# Mutating a minibinder against the ComK regulator YlbF/YmcA

The surface this binder covered was a broad, mostly helical face of YlbF/YmcA, a Clostridiaceae protein annotated as controlling the competence regulator ComK. Aromatic and methionine side chains lay there among glutamines, asparagines and charged residues. A 79-residue minibinder met this face with three helices.

Target sequence: MSLESQISNLVAAIKETNEFKEFKKAKVSINEYEDLSEEIESFQEKQMKLYNMNIQDEKAKALSLELNRSFMKLSRIPEVHKLLNSGKAFNDMMFKVYKTIGDLLDSEFKK

Starting binder: SDIEEEIEKLVKSAFRVVVFLVGDKLSPEKKKKVKEILRFQLISLAETLREDGEGGNILEYLSEYAAFLAIQLAEKLSQ

Modelled complex:
Amino acid sequence: MSLESQISNLVAAIKETNEFKEFKKAKVSINEYEDLSEEIESFQEKQMKLYNMNIQDEKAKALSLELNRSFMKLSRIPEVHKLLNSGKAFNDMMFKVYKTIGDLLDSEFKK
Amino acid sequence: SDIEEEIEKLVKSAFRVVVFLVGDKLSPEKKKKVKEILRFQLISLAETLREDGEGGNILEYLSEYAAFLAIQLAEKLSQ
Repeated sequence: MSLESQISNLVAAIKETNEFKEFKKAKVSINEYEDLSEEIESFQEKQMKLYNMNIQDEKAKALSLELNRSFMKLSRIPEVHKLLNSGKAFNDMMFKVYKTIGDLLDSEFKK
Repeated sequence: SDIEEEIEKLVKSAFRVVVFLVGDKLSPEKKKKVKEILRFQLISLAETLREDGEGGNILEYLSEYAAFLAIQLAEKLSQ
């Protein structure tokens, strides 16, 4: 059985977790609110603009402040809060997965 | 400082989420840029919160922002 096949099985297992399902559900839920979806899209477009900039540019600081204000507004919305909470839970699970893999491999170098 | 250490932890965890969600579409150059932008935005928010006198909640806001940034960046980079 190939390494690629086993990695694919791991991804499938991750997708069946409650953490992944809740995170995906929260993302889909936001799409049902047109005004919220538009505000998040606007954030994404500004973030991608920043991503394509040299962060030493003075305009990058100004754009980051716009993004800060946008986030502070969005973070007060319950649907966004659900996305953040489920995202954090999923991230915590993924950290454990990566740490377990790293720890097991590290133990082999000590033999 | 404790805030600087916490920002680096958040960058690492947020970066792992982006890599997982985007997968093989992230070149090494894009991975480096993702880390750079995550760090830049988290530092920017931390500075804003200190200036506004929100020091008591700064780590909670940074944790939420890191999660939000990862989700949004992964969606755009997956397209």

All structures and outcomes here were computed from models of the complex, and none was measured. Each mutant was made from, and compared with, the best design up to that point, called the baseline. Mutations always refer to the binder.

## Y65H

Y65H, in helix 3, ranked lower than the starting design. The tyrosine had rested against target F43 and F71. Histidine kept F71 and formed a hydrogen bond with target N68, but lost F43, and binder L45 also lost touch with F71. The smaller, more polar ring probably covered this aromatic patch less well. Tyrosine stayed.

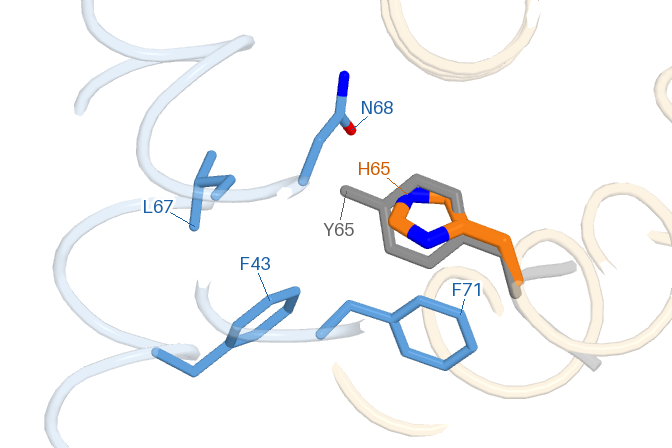
Y65H beside target F43, L67, N68 and F71, with the old side chain in gray, the new one in orange and target residues in blue. Throughout, dashed lines are the polar contacts of just the one model drawn; the discussion ignores those that don't recur across predictions.

## Q72N

Q72N, also in helix 3, left the ranking about where it was. Glutamine had touched target F43 and hydrogen-bonded to Q44. Asparagine, one carbon shorter, no longer reached F43 but preserved the bond, so either amide seemed adequate beside Q44. The mutation was not kept.

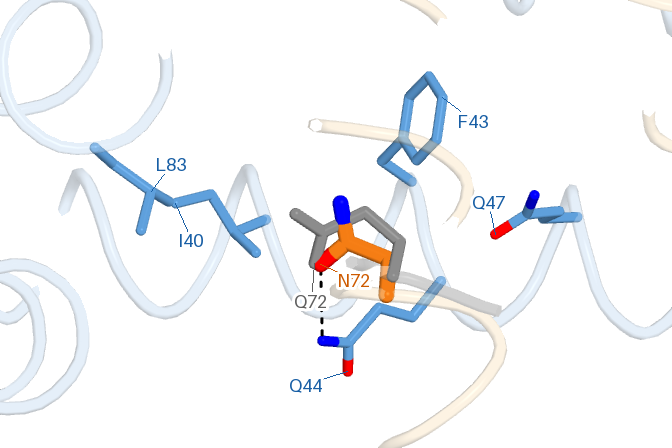
Q72N with target I40, F43, Q44, Q47 and L83.

## F40Y

With F40Y in helix 2, the modelled interaction was essentially unchanged. Both rings lay against target L50, I55, A60 and S64, and tyrosine added a hydrogen bond to the backbone of target K61. A hydroxyl gives up bonds to water when it enters an interface, which may explain the lack of a net gain. Phenylalanine remained.

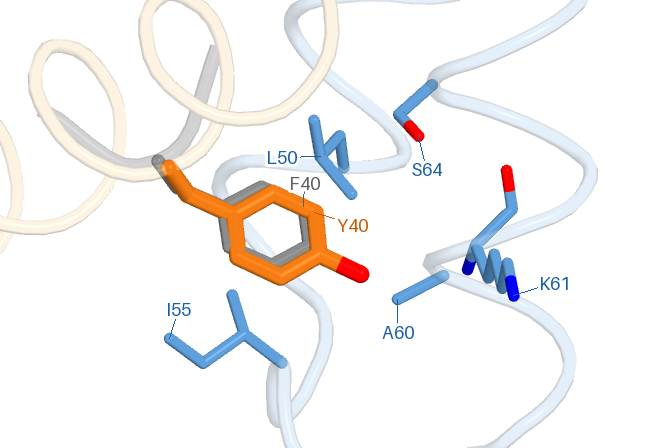
F40Y among target L50, I55, A60, K61 and S64.

## F20M

The helix 1 mutant F20M was a comparable predicted binder and was set aside. Phenylalanine had contacted target I14, F90 and M94, while methionine kept the latter two and exchanged I14 for Y98. This hydrophobic patch apparently accepted a flexible nonpolar chain as readily as a ring.

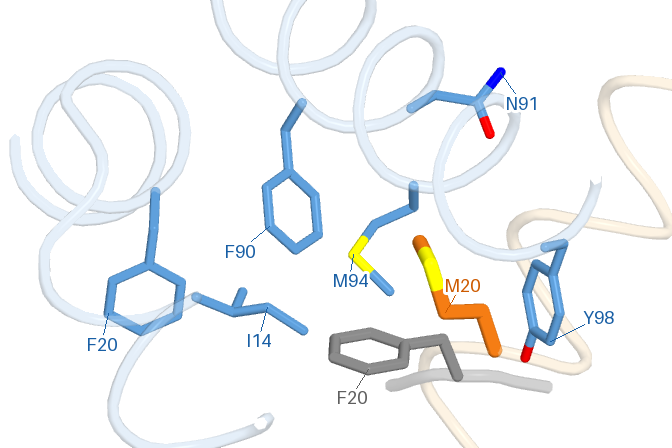
Binder F20M with target I14, F20, F90, N91, M94 and Y98.

## E64L

E64L, in helix 3, made the modelled interaction stronger. Glutamate had lain against target L84 without forming a salt bridge. Leucine retained L84 and also met target K88, whose long carbon chain can pair with a nonpolar neighbor. Replacing an unpaired charge beside a leucine plausibly made this spot easier to bury.

Contacts shifted elsewhere too: binder S13 gained target F95 and binder L45 gained target M72, while binder F68 lost target L74 and V80. E64L became the baseline.

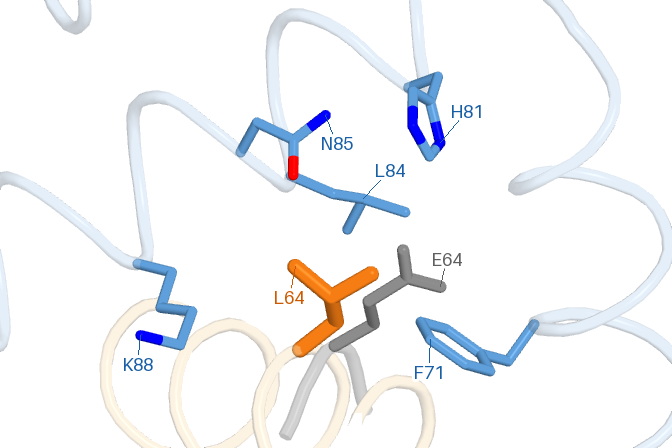
E64L with target F71, H81, L84, N85 and K88.

## A67L

A67L, about a turn further along helix 3, ranked level with the new baseline. Alanine had touched target K88 and N91, with a backbone hydrogen bond to N91. Leucine contacted target L84, G87 and K88 but gave up N91. The extra bulk seemed merely to trade one set of neighbors for another, and alanine was retained.

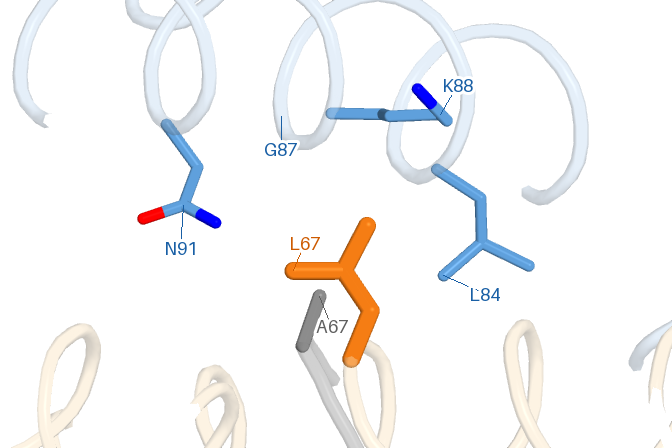
A67L beside target L84, G87, K88 and N91.

## F40Y on the E64L baseline

Tried on this baseline, F40Y again made no real difference to the ranking. The helix 2 ring kept target L50, I55, A60 and S64, and the bond to the target K61 backbone reappeared. Binder Y61 lost contact with target M72. The baseline stood.

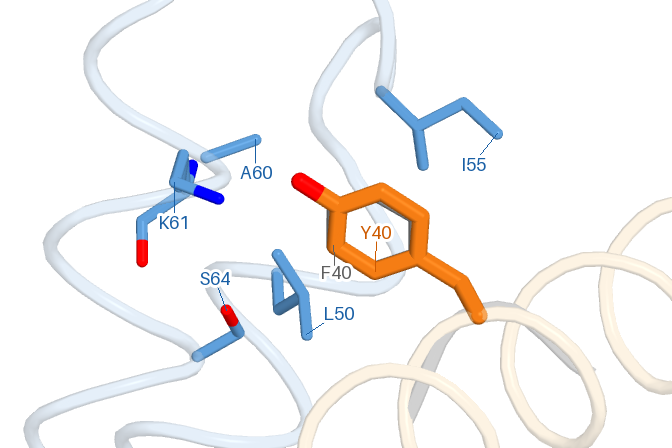
F40Y on the E64L baseline, with target L50, I55, A60, K61 and S64.

## L69H

L69H, in helix 3, was a poorer predicted binder and was dropped. Leucine had leaned on target F43. Histidine instead engaged target Q47 through side-chain and backbone hydrogen bonds, while binder Q41 switched its bond from Q47 to target S64. The new bonds may not have repaid the cost of placing a polar ring beside a hydrophobic patch.

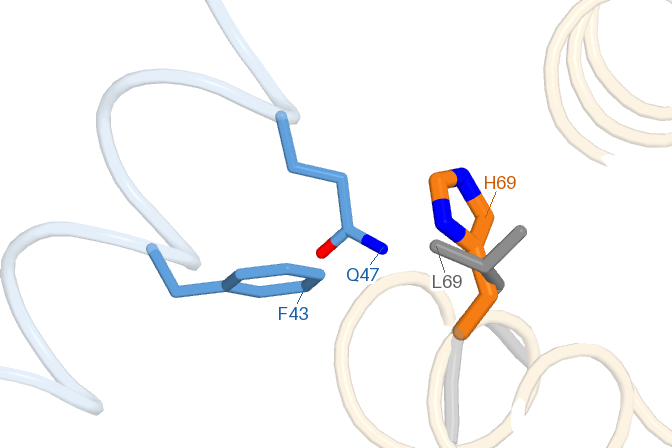
L69H near target F43 and Q47.

## L49N

The modelled interaction got weaker with L49N in helix 2. Leucine had touched target M72, whereas asparagine found no lasting partner, and an amide is a poor match for methionine's greasy side chain. Binder T48 also lost its close fit against target N68, and binder R16 lost target F95, so the cost may have been spread more widely. Leucine stayed.

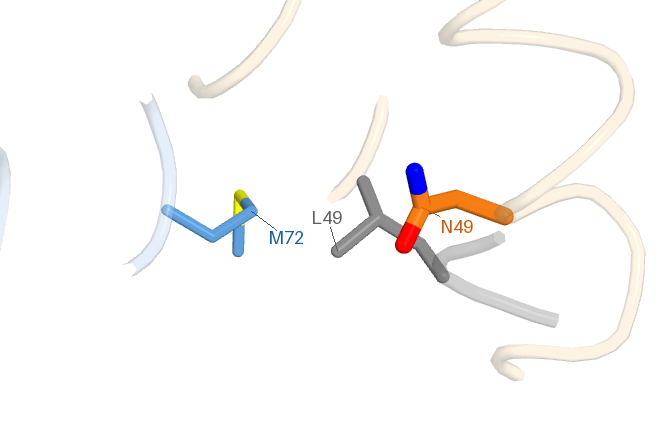
L49N next to target M72.

## Y61Q

Y61Q, in helix 3, ranked below the baseline and was discarded. Tyrosine had reached target M72, but glutamine only grazed target F71. The M72 contact alone was an unlikely explanation, since it had also vanished in the second F40Y mutant without a penalty. The ring's bulk may have supported the surrounding interface, where binder A67 lost target N91 and binder T48 fitted less closely against target N68.

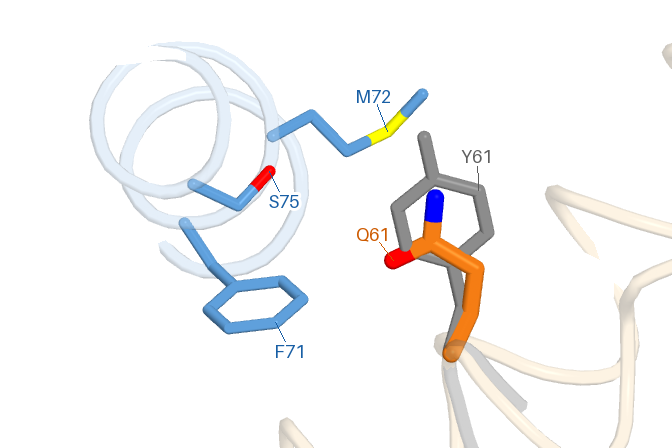
Y61Q with target F71, M72 and S75.

## L73E

L73E, in helix 3, weakened the predicted interaction. Leucine had sat against target Q47. Glutamate made only glancing contact with target Q47 and Y51, and nearby binder L77 lost Y51. A charge with no positive partner was probably unwelcome on this neutral stretch, although more distant contacts changed too, including the loss of binder R16 against target F95. The mutation went no further.

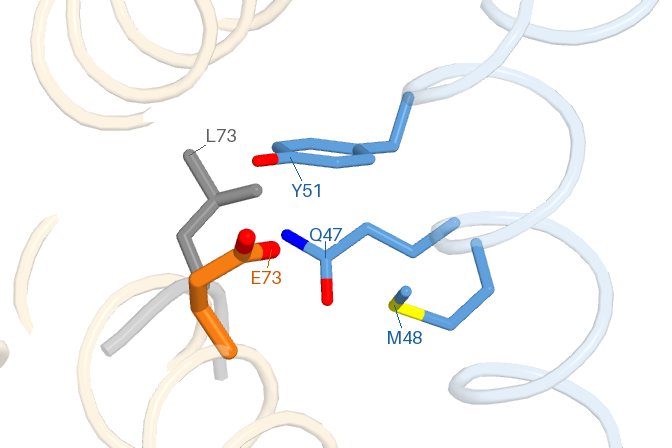
L73E facing target Q47, M48 and Y51.

## S13K

S13K, in helix 1, gave a better predicted binder. In the baseline, serine had touched target F95. Lysine kept that contact and added a salt bridge to target D92. Its shape likely suited the site, with a carbon chain to lie along the aromatic ring and a positive tip to meet the acid.

Binder F20 also gained target V97 and binder I71 gained target G87, while binder Y61 lost target M72. S13K joined E64L in the baseline.

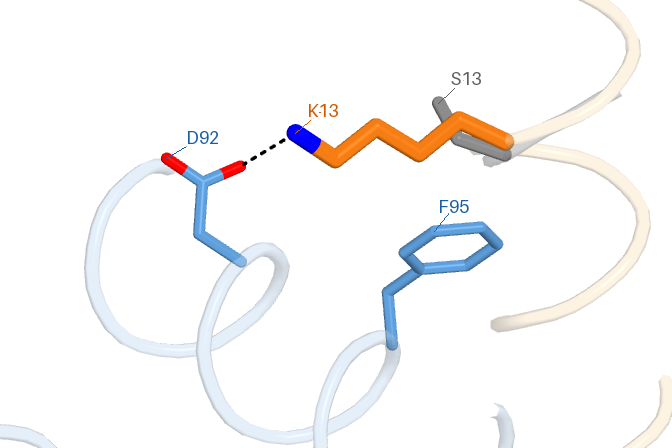
S13K with target D92 and F95.

## L45Y

L45Y, in helix 2, ranked much the same as this baseline. Tyrosine touched target N68, F71 and M72, just as leucine had. Among the shifts around it, binder Y65 gained a hydrogen bond to N68 and binder L49 lost M72. The site seemed to have room for a ring without rewarding it, so leucine remained.

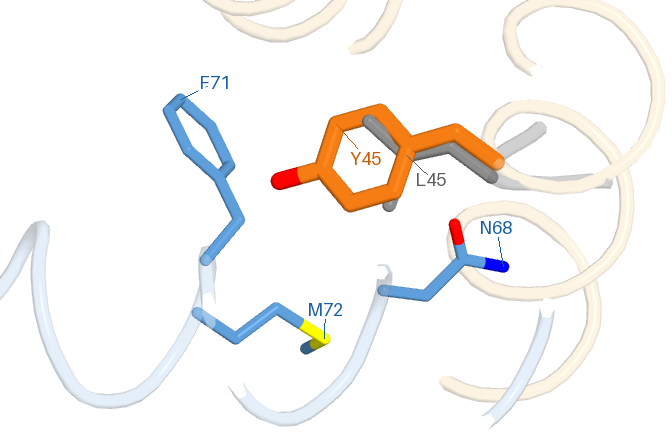
L45Y against target N68, F71 and M72.

## A67S

Predicted binding held steady with A67S in helix 3. Serine kept alanine's contacts with target K88 and N91 and made a backbone hydrogen bond to N91. Together with A67L, this suggested a position tolerant of both extra size and mild polarity. Alanine stayed.

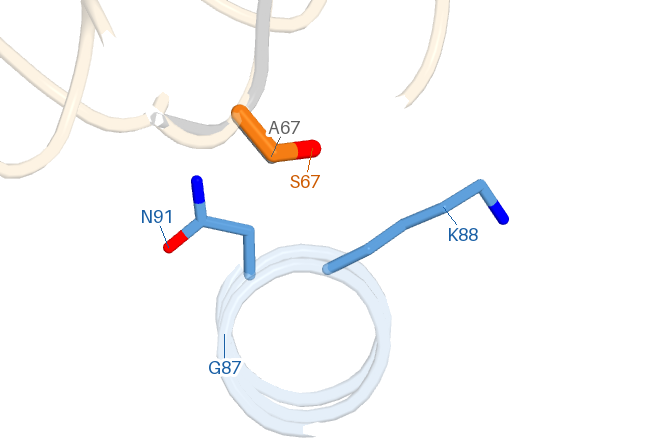
A67S near target G87, K88 and N91.

## L73F

The helix 3 mutant L73F ranked neither clearly higher nor lower and was not adopted. Phenylalanine extended leucine's contact with target Q47 to M48 and Y51, while binder Q41 lost its hydrogen bond to Q47. Set beside L73E, the result suggested that nonpolar character mattered more here than size.

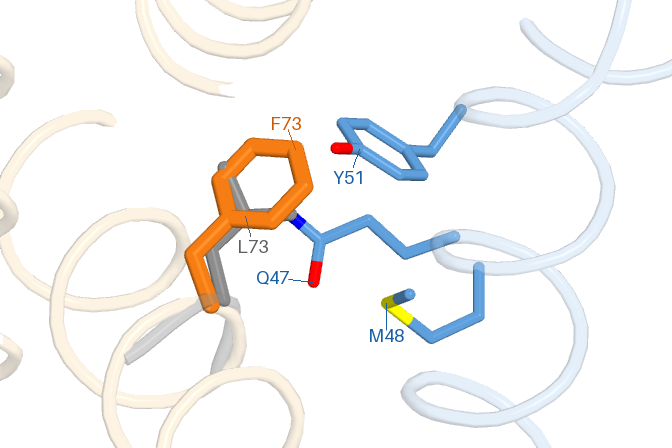
L73F with target Q47, M48 and Y51.

## L77F

L77F, near the end of helix 3, produced a similar predicted binder. Leucine had touched target Y51. Phenylalanine added target M48, but neighboring binder K76 lost target Q44. Either hydrophobic side chain appeared sufficient at this edge, and leucine was retained.

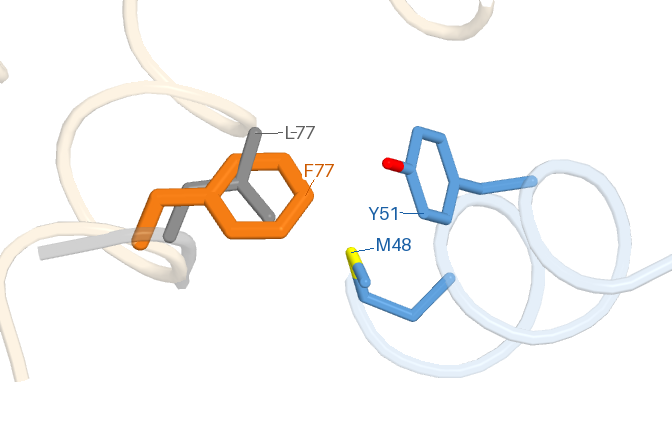
L77F beside target M48 and Y51.

## I71L

I71L, in helix 3, left the modelled interaction about as strong as before. Leucine preserved isoleucine's contacts with target F23 and G87 and also reached F90. The two isomers offer similar nonpolar bulk, which was probably what this site needed. The baseline did not change.

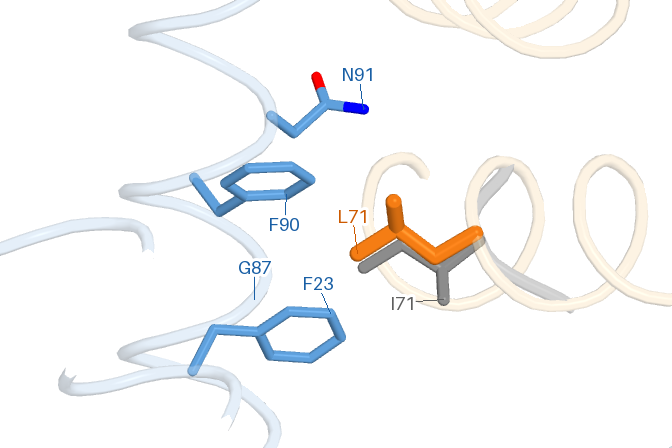
I71L among target F23, G87, F90 and N91.

## L69V

L69V, in helix 3, ranked on a par with the baseline and was not kept. Valine lost leucine's contact with target F43 and merely brushed target Q47. Because L69H had also lost F43, that loss seemed insufficient to explain the histidine's lower rank. Its polarity or shape was the likelier cause, although the two mutants were made on different baselines.

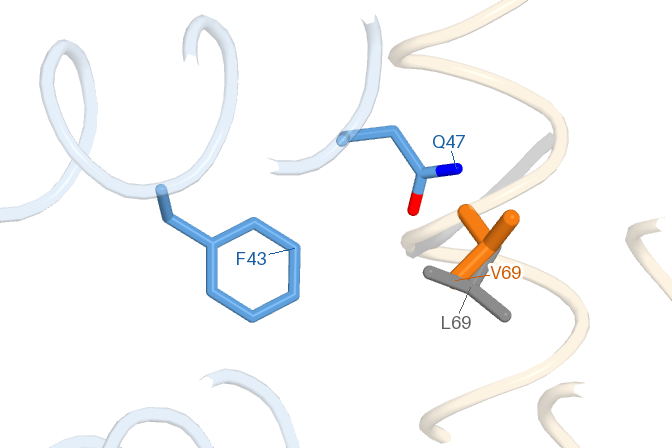
L69V near target F43 and Q47.

## The resulting design

The best design carried S13K and E64L. It ranked higher than the starting binder, and its interface was predicted with confidence.

Final binder: SDIEEEIEKLVKKAFRVVVFLVGDKLSPEKKKKVKEILRFQLISLAETLREDGEGGNILEYLSLYAAFLAIQLAEKLSQ

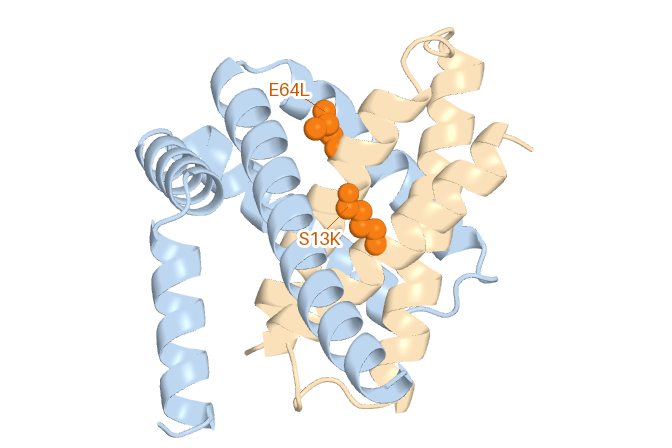
The whole final complex, with the target in pale blue, the binder in pale orange and the side chains that differ from the start as orange spheres.

## What this target wants from a binder

The predictions favored a nonpolar center. Binder L45, L49, Y65, F68 and L69 together covered target F43, F71 and M72. Around them, binder F40 lay against target L50 and I55, binder F20 against target M94, V97 and Y98, and binder I71 against target F23. Binder L73 and L77 covered target Q47 and Y51. Similar nonpolar or aromatic replacements were tolerated at binder positions 20, 40, 45, 69, 71, 73 and 77, but none improved the ranking.

Both predicted gains came from matching a side chain to its immediate neighbors: leucine at binder position 64 beside target L84 and K88, and lysine at binder position 13 beside target F95 and D92. Either amide served at binder position 72, opposite target Q44. The final model also had hydrogen bonds from binder S44 and T48 to target N68, and salt bridges from binder E47, E54 and E75 to target K61, R76 and K27 respectively, though none of these binder residues was mutated.

The predictions argued against trading the tyrosines at binder positions 61 and 65 for smaller polar residues, and against polar or charged replacements for the leucines at 49, 69 and 73. An added hydrogen bond did not by itself raise the ranking. Charge was favored where the target offered an opposite charge within reach, and disfavored where it lay unpaired against neutral surface.